Minibinder design against aminoglycoside N(6')-acetyltransferase type 1

Bacterial target sequence: MKIEIRQARERDYFDWIEMRKRLWPEASFDELKDLLHLKKAKDFVCYFAEVDGKLAGFIEIALRPYANGCSSSPVAFVEGIWVDEAFQKQGVGRMLAAKAEEWTRSHGIKELGSDTRIESEQSIHAHKKWGFIETERVVYFRKDTS

Starting binder sequence: MTADELWEAIMDLLKKYDKNELAEQLENFINRSDPSEIDNEFMKMLIEVIIEILEEEAEESDNDDEKESGKELVKELKEIYEKFQ

The predicted pose of the binder on its target:
């Protein structure tokens, strides 16, 4: 079994959209244009993981001005990470996170942030295995103003 | 021009310019898409995305023949796009 991490290319665009829909099922087709612009941004990157030549997952990393649980400004942040169930527990997520660390260091940044839903025990466990430290748990509020 | 006519014209052009991998990816994407989301606005955004992908590919090519062929394909797609409006 060989795991390879590579940057997403234009030929991957439709597979990228499909994987994003598995992570964020409410994604819209305006994202088709947004992803092309994100691919060109200097403060964003997407890496794919392949297992024996098959797409197994992806990670998106962006620079944020700041993030909860981090003290750097700017700070690198995992905007999304997804590994196909068929390839879980084989080191794919760890290799994607390691690639995000490399990208973070290449920008001279010392912190890589991430978040997950509090009820996602598997995701919380996975982040700890990838070397993240849990910092805080937060409640989000919204007030509609229409 | 109807959405069906637009689709066929796009697929015919992709095959004409030997973009068979992109054509296959596009066909798979449409077949997996929710049919209720496939309207004129969806098709408009889809062809815009296809044009941008092909423009980048042509601009990045080292091969003058491939670069010129890609520019011709993009030009024909833009003409089809304008008729769909």
């Amino acid at each position: 079994m060989k795991i390879e991490i590579r940057q997403a290319r234009e030929r991957d665009y439709f597979d990228w959209i499909e994987m994003r829909k598995r992570l964020w099922p409410e994604a819209s087709f305006d994202e088709l244009k947004d992803l092309l612009h994100l691919k060109k941004a200097k403060d964003f990157v997407c890496y794919f993981a392949e297992v024996d030549g098959k797409l197994a997952g992806f990670i998106e990393i962006a620079l944020r001005p700041y993030a909860n649980g981090c003290s750097s400004s700017p700070v690198a942040f995992v905007e999304g990470i997804w590994v196909d169930e068929a390839f879980q527990k084989q080191g794919v997520g760890r290799m994607l996170a390691a690639k995000a660390e490399e990208w973070t260091r290449s920008h001279g940044i010392k912190e890589l942030g991430s978040d997950t839903r509090i009820e996602s025990e598997q995701s919380i466990h996975a982040h700890k295995k990838w070397g993240f430290i849990e910092t805080e748990r937060v409640v989000y509020f919204r007030k509609d103003t229409s | 021009m109807t959405a069906d006519e637009l689709w066929e014209a796009i697929m015919d052009l992709l095959k004409k310019y030997d973009k068979n991998e992109l054509a296959e990816q596009l066909e798979n994407f449409i077949n997996r898409s929710d049919p209720s989301e496939i309207d004129n606005e969806f098709m408009k955004m889809l062809i815009e995305v296809i044009i941008e992908i092909l423009e980048e590919e042509a601009e990045e090519s080292d091969n003058d023949d491939e670069k010129e062929s890609g520019k011709e394909l993009v030009k024909e797609l833009k003409e089809i796009y304008e008729k769909f409006q």

The site is a mostly helical surface of the target, where Y13, F14, I17, F29, L32 and L36 lie among charged residues. The binder meets it with helices 2 and 3. All structures and outcomes here are computed, with no binding measurements behind them. Each step makes several substitutions in the working design, the best so far, and is compared with it.

Step 1 makes V49D, I53D and E56D in helix 3. V49 packs against target Y13, L32 and L36, I53 against target E10, Y13 and F14, and E56 pairs with target K39. The change is predicted to destabilize the complex greatly and is discarded. No reliable binding mode emerges, probably because two carboxylates now face a largely nonpolar surface.

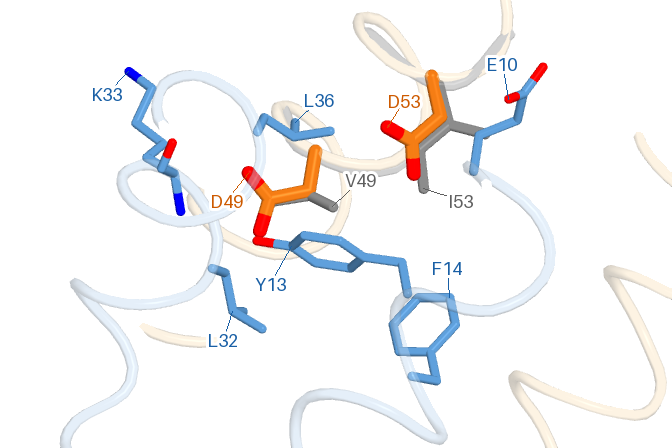
V49D and I53D overlaid on the earlier pose near target Y13, F14 and L32, with old side chains gray, new ones orange and target residues blue. In every panel, a dashed line is a polar contact in that particular model; the description keeps to bonds found in a majority of the models.

Step 2 combines R32K, V49A, I50V and E52K. Of the old residues, only V49 has substantial target contacts, while E52 grazes target L36. Predicted binding is greatly improved, and this becomes the working design. K32 forms a salt bridge with target E18, K52 lies against target E10, and A49 meets target Y13 and F14. The smaller alanine may let helix 3 settle better, though no single substitution can be credited.

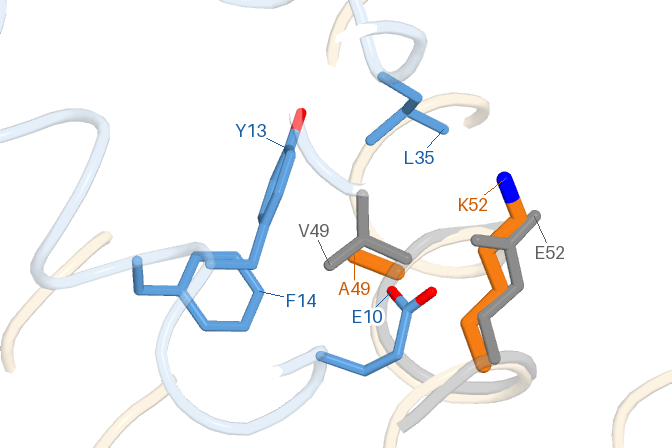
V49A and E52K with target E10, Y13 and F14, the old binder overlaid on the new pose.

Step 3 makes M45H, K52E and Y81H. M45 rests on target Y13, F29 and K33, K52 on target E10, and Y81 is away from the interface. The variant is expected to be a stronger binder and is adopted. H45 hydrogen-bonds to target D30, while the restored E52 bonds to target Y13 and pairs with K40. These polar links plausibly outweigh having E52 near the like-charged target E10.

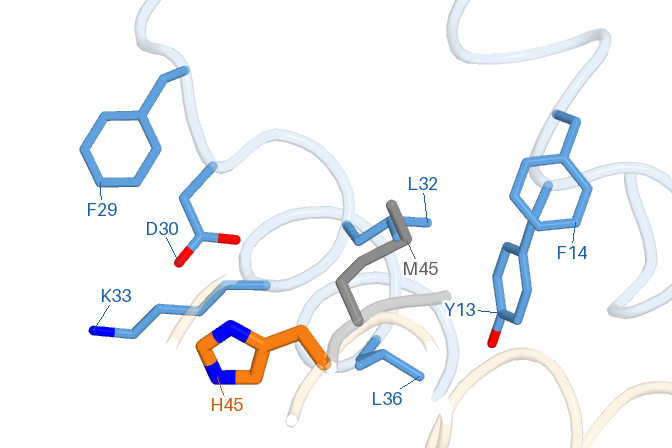
M45H among target F29, D30, K33 and L36.

Step 4 tries Q25R, L46A and D64P. Q25 only brushes target F14, L46 packs against target F14 and L32, and D64 has no lasting contact. Predicted binding is reduced, so the working design stays. R25 reaches the target's R11 backbone and D15, but A46 hardly reaches F14. The lost nonpolar packing is a likely cost.

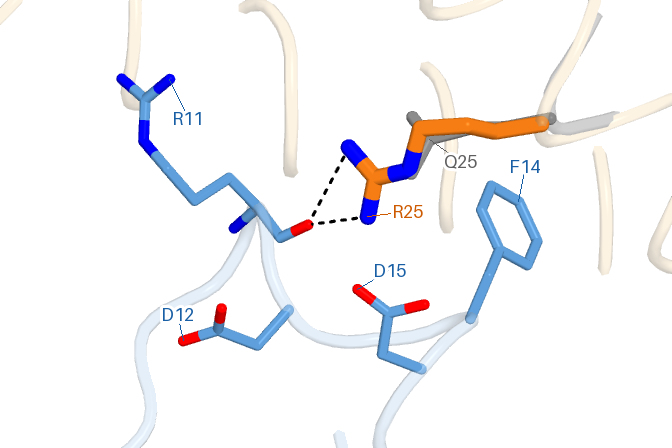
Q25R beside target R11, F14 and D15.

Step 5 combines Q25R with S33V and V74I. Q25 again brushes target F14, and neither S33 nor V74 holds a contact. This set is predicted to stabilize the complex and is carried forward. R25 bonds to the backbone of target R11, and V33, in the loop after helix 2, covers target F29, a suitable partner for a nonpolar side chain. The result suggests that arginine was not the problem in step 4.

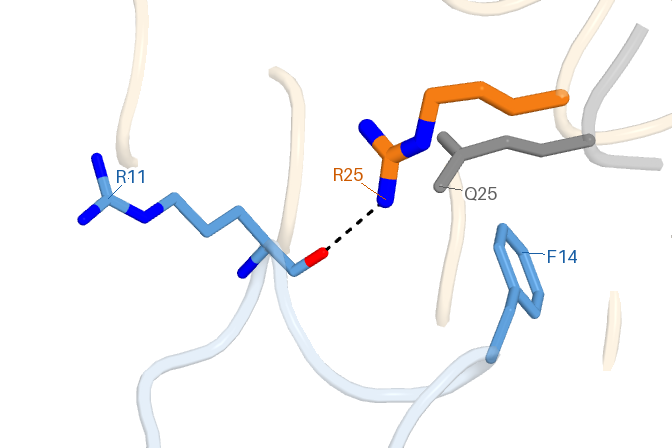
Q25R beside target R11 and F14.

Step 6 makes K32V, V33W and F42V. K32 pairs with target E18, V33 touches target F29, and F42 lies on target F29 and D30. The substitutions are expected to reduce affinity and are dropped. W33 spreads over target I17, K21, F29 and L32, but the K32 salt bridge and the hydrogen bonds from binder E37 and H45 disappear. Added bulk apparently does not make up for them.

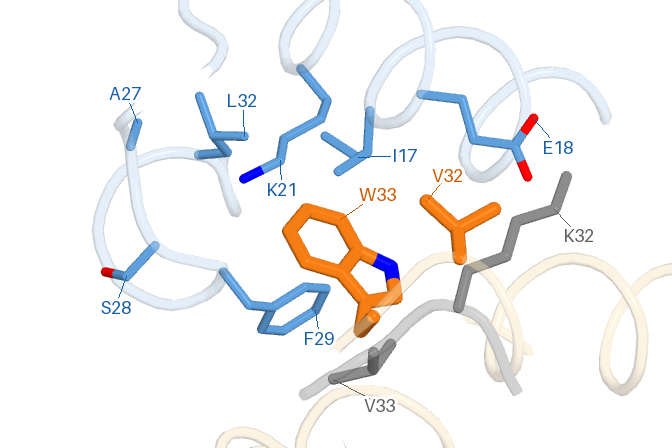
V33W and K32V near target I17, E18, K21 and F29.

Step 7 introduces E37R, H45K and A49Q. E37 bonds to target S28 and the F29 backbone, H45 bonds to target D30, and A49 sits against target L32. A much weaker binder is expected, and the variant is set aside. The pose shifts, with K45 pairing with target D34, Q49 bonding to target E10 and K33, and R37 making only glancing contact. The longer side chains may not fit the previous arrangement.

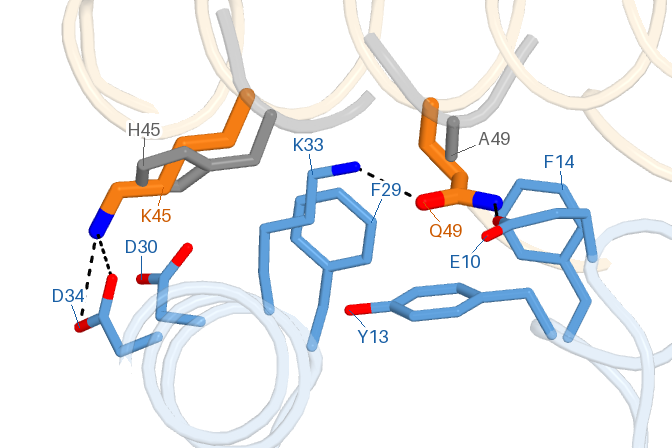
H45K and A49Q near target E10, Y13, K33 and D34.

Step 8 tests F29V, E37K and I53W. Binder F29 packs against target F14, I17 and F29, E37 bonds to the target's S28 and F29, and I53 lies on target R11 and F14. Predicted binding falls sharply, and none is kept. The complex has no dependable pose. Shrinking one central side chain while enlarging another probably spoils the fit around target F14.

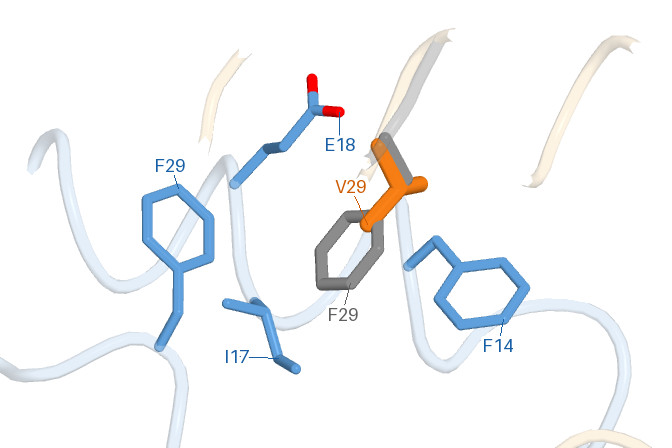
F29V overlaid on the earlier pose, with target F14, I17 and F29.

Step 9 makes W7Y, D34P and E41T. W7 and D34 have no persistent target contacts, and E41 grazes target D30. The set is expected to enhance affinity and enters the working design. P34 packs against target F29, and binder E37 now rests on target S28 without bonding to it. Proline may stiffen the loop, and T41 removes an acid near target D30, but their contributions cannot be separated.

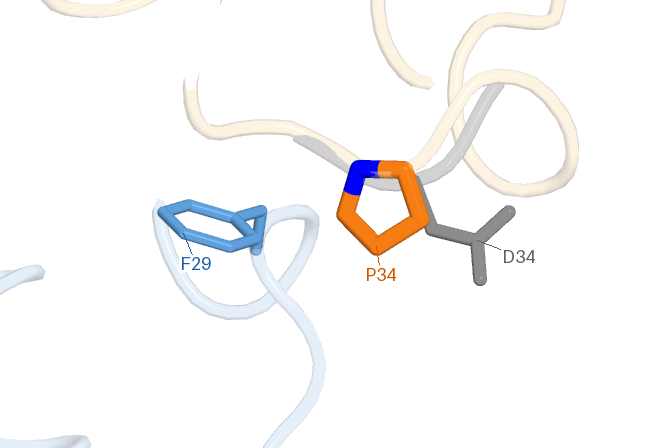
D34P beside target F29.

Step 10 combines L22F, L26I, V33T and E37D. L22 brushes target F14 and L26 packs on it, while V33 and E37 hold the target's S28 and F29 region. Predicted binding is greatly reduced, and the set is dropped. F22 and I26 make much the same contacts as before, but T33 loses target F29 and D37 loses the bond to its backbone. A looser grip by the loop is the likely cause.

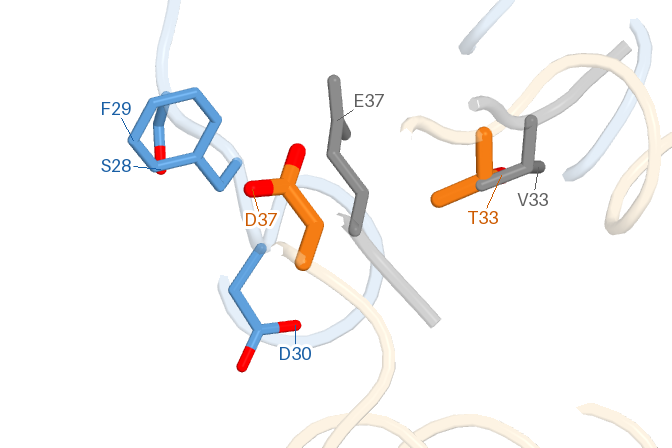
E37D and V33T near target S28, F29 and D30.

Step 11 makes E48D, A49Q and E60A. E48 lies on target L36, A49 on target L32, and E60 pairs with target R9. This variant is expected to be a far weaker binder and is not retained. Q49 bonds to target E10 and K39, but D48 scarcely reaches L36, and both the R9 pairing of E60 and the H45 bond to target D30 vanish. As in step 7, glutamine may need more room than the site allows.

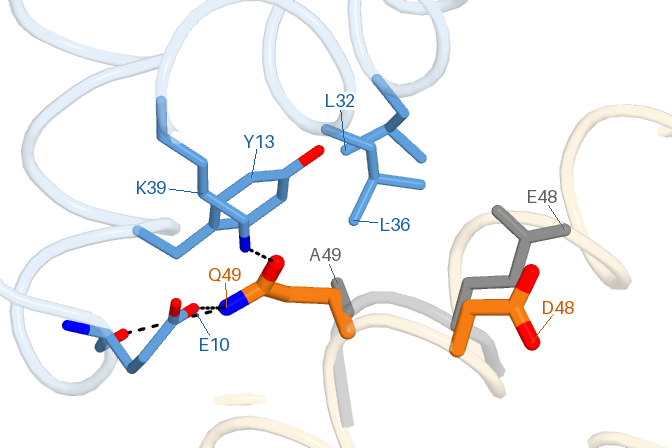
A49Q and E48D near target E10, Y13, L36 and K39.

Step 12 introduces K32G, L46P and E60G. K32 and E60 form salt bridges with target E18 and R9, and L46 packs against target F14. The complex is predicted to be strongly destabilized, so the working design stands. No credible pose is found. Besides removing three contacting side chains, glycine and proline probably weaken the helices that carry the interface.

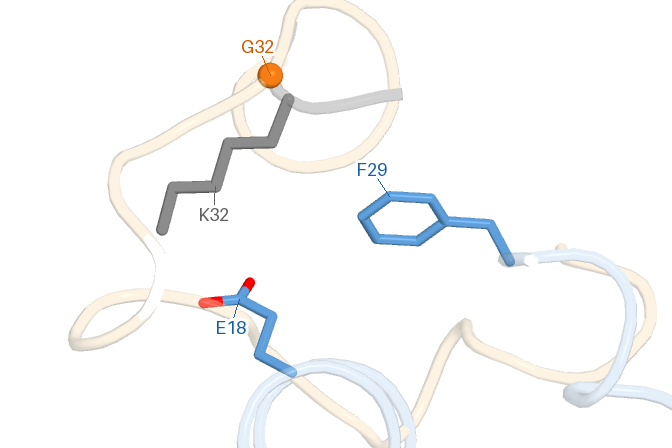
K32G overlaid on the earlier pose, with target E18 and F29.

Step 13 tries V33T, L46A, E48Q and A49F. The old residues touch target F29, F14, L36 and L32, respectively. A large reduction in affinity is expected, and the variant is discarded. F49 reaches target Y13, F14, L32, L35 and L36, yet A46 leaves F14, and binder residues 29, 33 and 34 all lose target F29. The large ring may prop the surfaces apart.

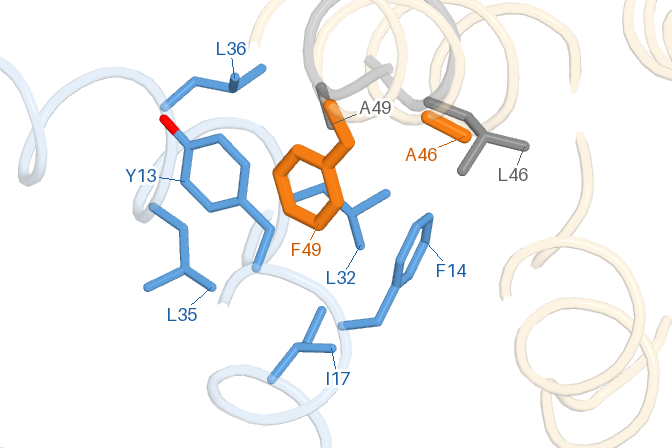
A49F and L46A near target Y13, F14, L32 and L36.

Step 14 makes R25M, V33S and H45F. R25 bonds to the target R11 backbone, V33 covers target F29, and H45 bonds to target D30. Predicted binding is much reduced, and nothing carries forward. F45 packs against target L32, K33 and L36, while M25 only skims the surface and S33 loses contact. The extra packing seems a poor exchange for two hydrogen bonds and the valine contact.

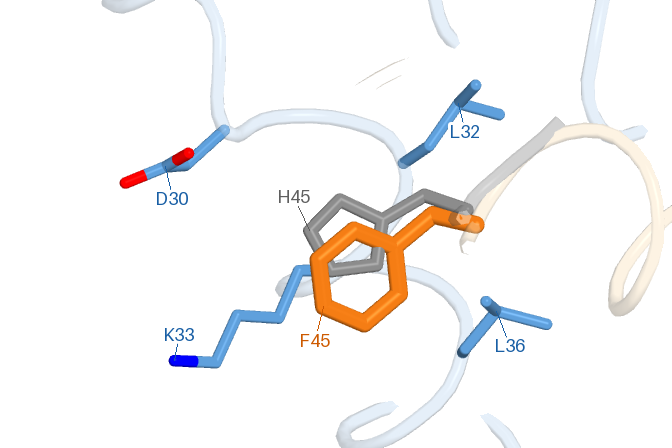
H45F among target D30, L32, K33 and L36.

Step 15 combines L26I, F42A and E56I. L26 packs against target F14, F42 against target F29 and D30, and E56 pairs with target R9 and bonds to the R11 backbone. These are predicted to destabilize the complex markedly and are dropped. I26 still meets target F14, but A42 loses contact and I56 merely rests on target E10. Losing both an aromatic contact and a polar anchor probably explains the result.

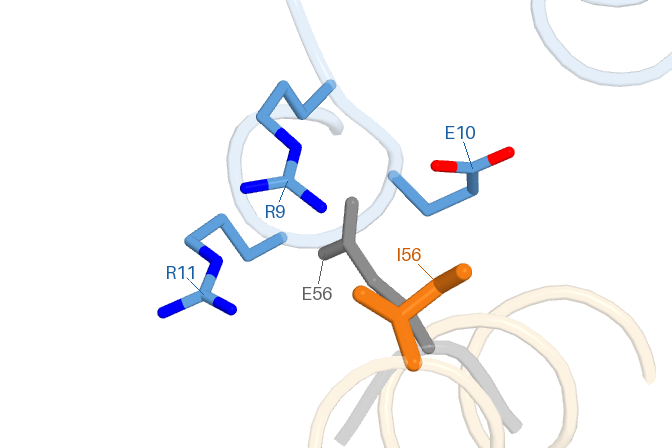
E56I beside target R9, E10 and R11.

Step 16 tests L26T, K32E and H45R. L26 sits on target F14, K32 pairs with target E18, and H45 bonds to target D30. The variant is expected to bind far more weakly and is set aside. T26 hardly touches target F14, E32 replaces an attraction to target E18 with a like charge, and R45 lies on target K33 and L36 without the D30 bond. Each could contribute.

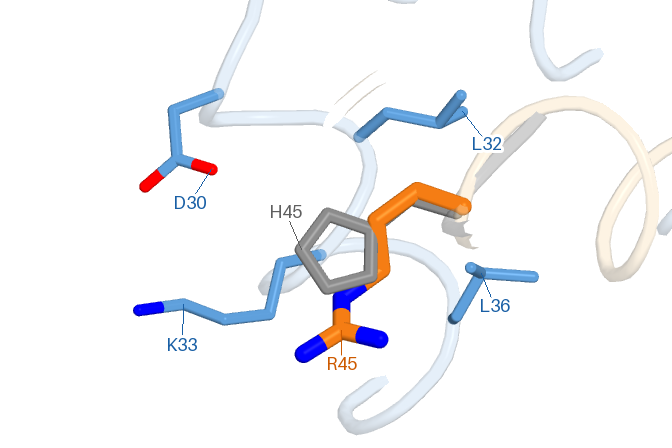
H45R among target D30, K33 and L36.

Step 17 makes E37R, L46V and E48K. E37 bonds to the target F29 backbone, L46 packs against target F14, and E48 against L36. Predicted binding drops steeply, leaving the working design in place. R37 loses the backbone bond, V46 falls short of target F14, and K48 keeps target L36 but approaches the positive K40. Shorter reach and reversed charges both seem unfavorable here.

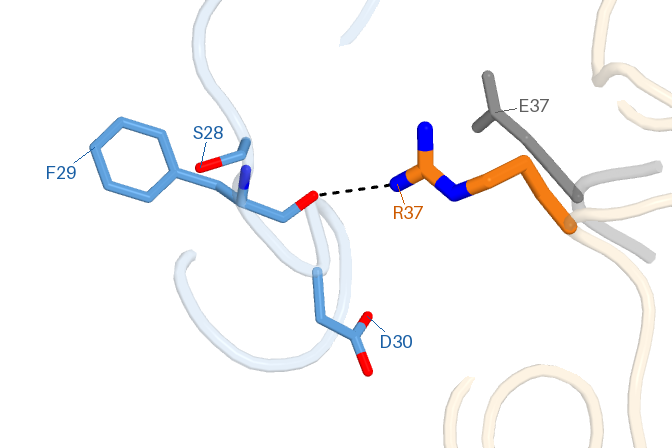
E37R near target S28, F29 and D30.

Step 18 introduces F29A, K32L and I53R. Binder F29 spans target F14, I17, E18 and F29, K32 pairs with target E18, and I53 lies on target R11 and F14. The set is expected to reduce affinity greatly and is discarded. The pose shifts, A29 retains only target F14, and L32 cannot form the salt bridge. R53 pairs with target D15 but sits near the like-charged R11. Losing the central aromatic ring probably matters, as in step 8.

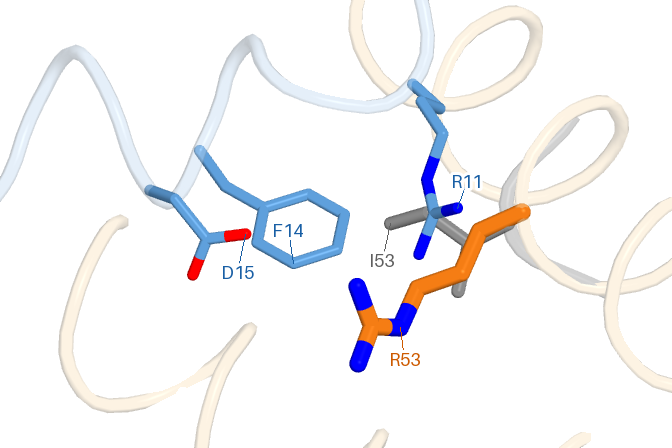
I53R with target R11, F14 and D15, the old binder overlaid on the new pose.

The best design overall comes from step 9 and carries forward the changes of steps 2, 3, 5 and 9, with position 52 back at glutamate. Its modelled interface is confident, and its predicted binding is far better than the starting binder's.

Final binder sequence: MTADELYEAIMDLLKKYDKNELAERLENFINKVPPSEIDNTFMKHLIEAVIEILEEEAEESDNDDEKESGKELIKELKEIHEKFQ

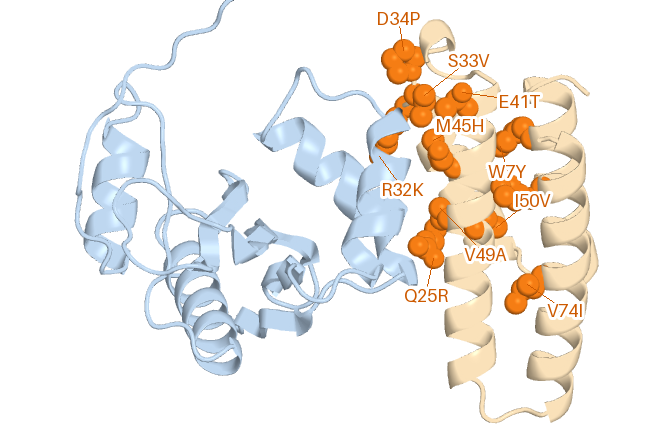
The final complex, with the target pale blue, the binder pale orange and side chains that differ from the start as orange spheres.

The predictions favor a nonpolar center, with binder L26, F29, L46 and I53 around target F14, and binder F29, V33, P34 and F42 over target F29. Position 49 fares best as a small alanine against target L32. Around this center they favor well-placed polar groups on the binder: R25 for the target's R11 backbone, K32 for its E18, E37 for its F29 backbone, H45 for its D30, E52 for its Y13 and K40, and E56 and E60 for its R9.

Because substitutions came in groups, these preferences are inferences. The predictions argue against shrinking binder residues 29, 42 or 46, putting bulk or charge at 49 or 53, reversing the charges at 32, 37 or 48, and placing glycine or proline in the interface helices. A side chain that makes more contacts is not favored when its neighbors lose theirs.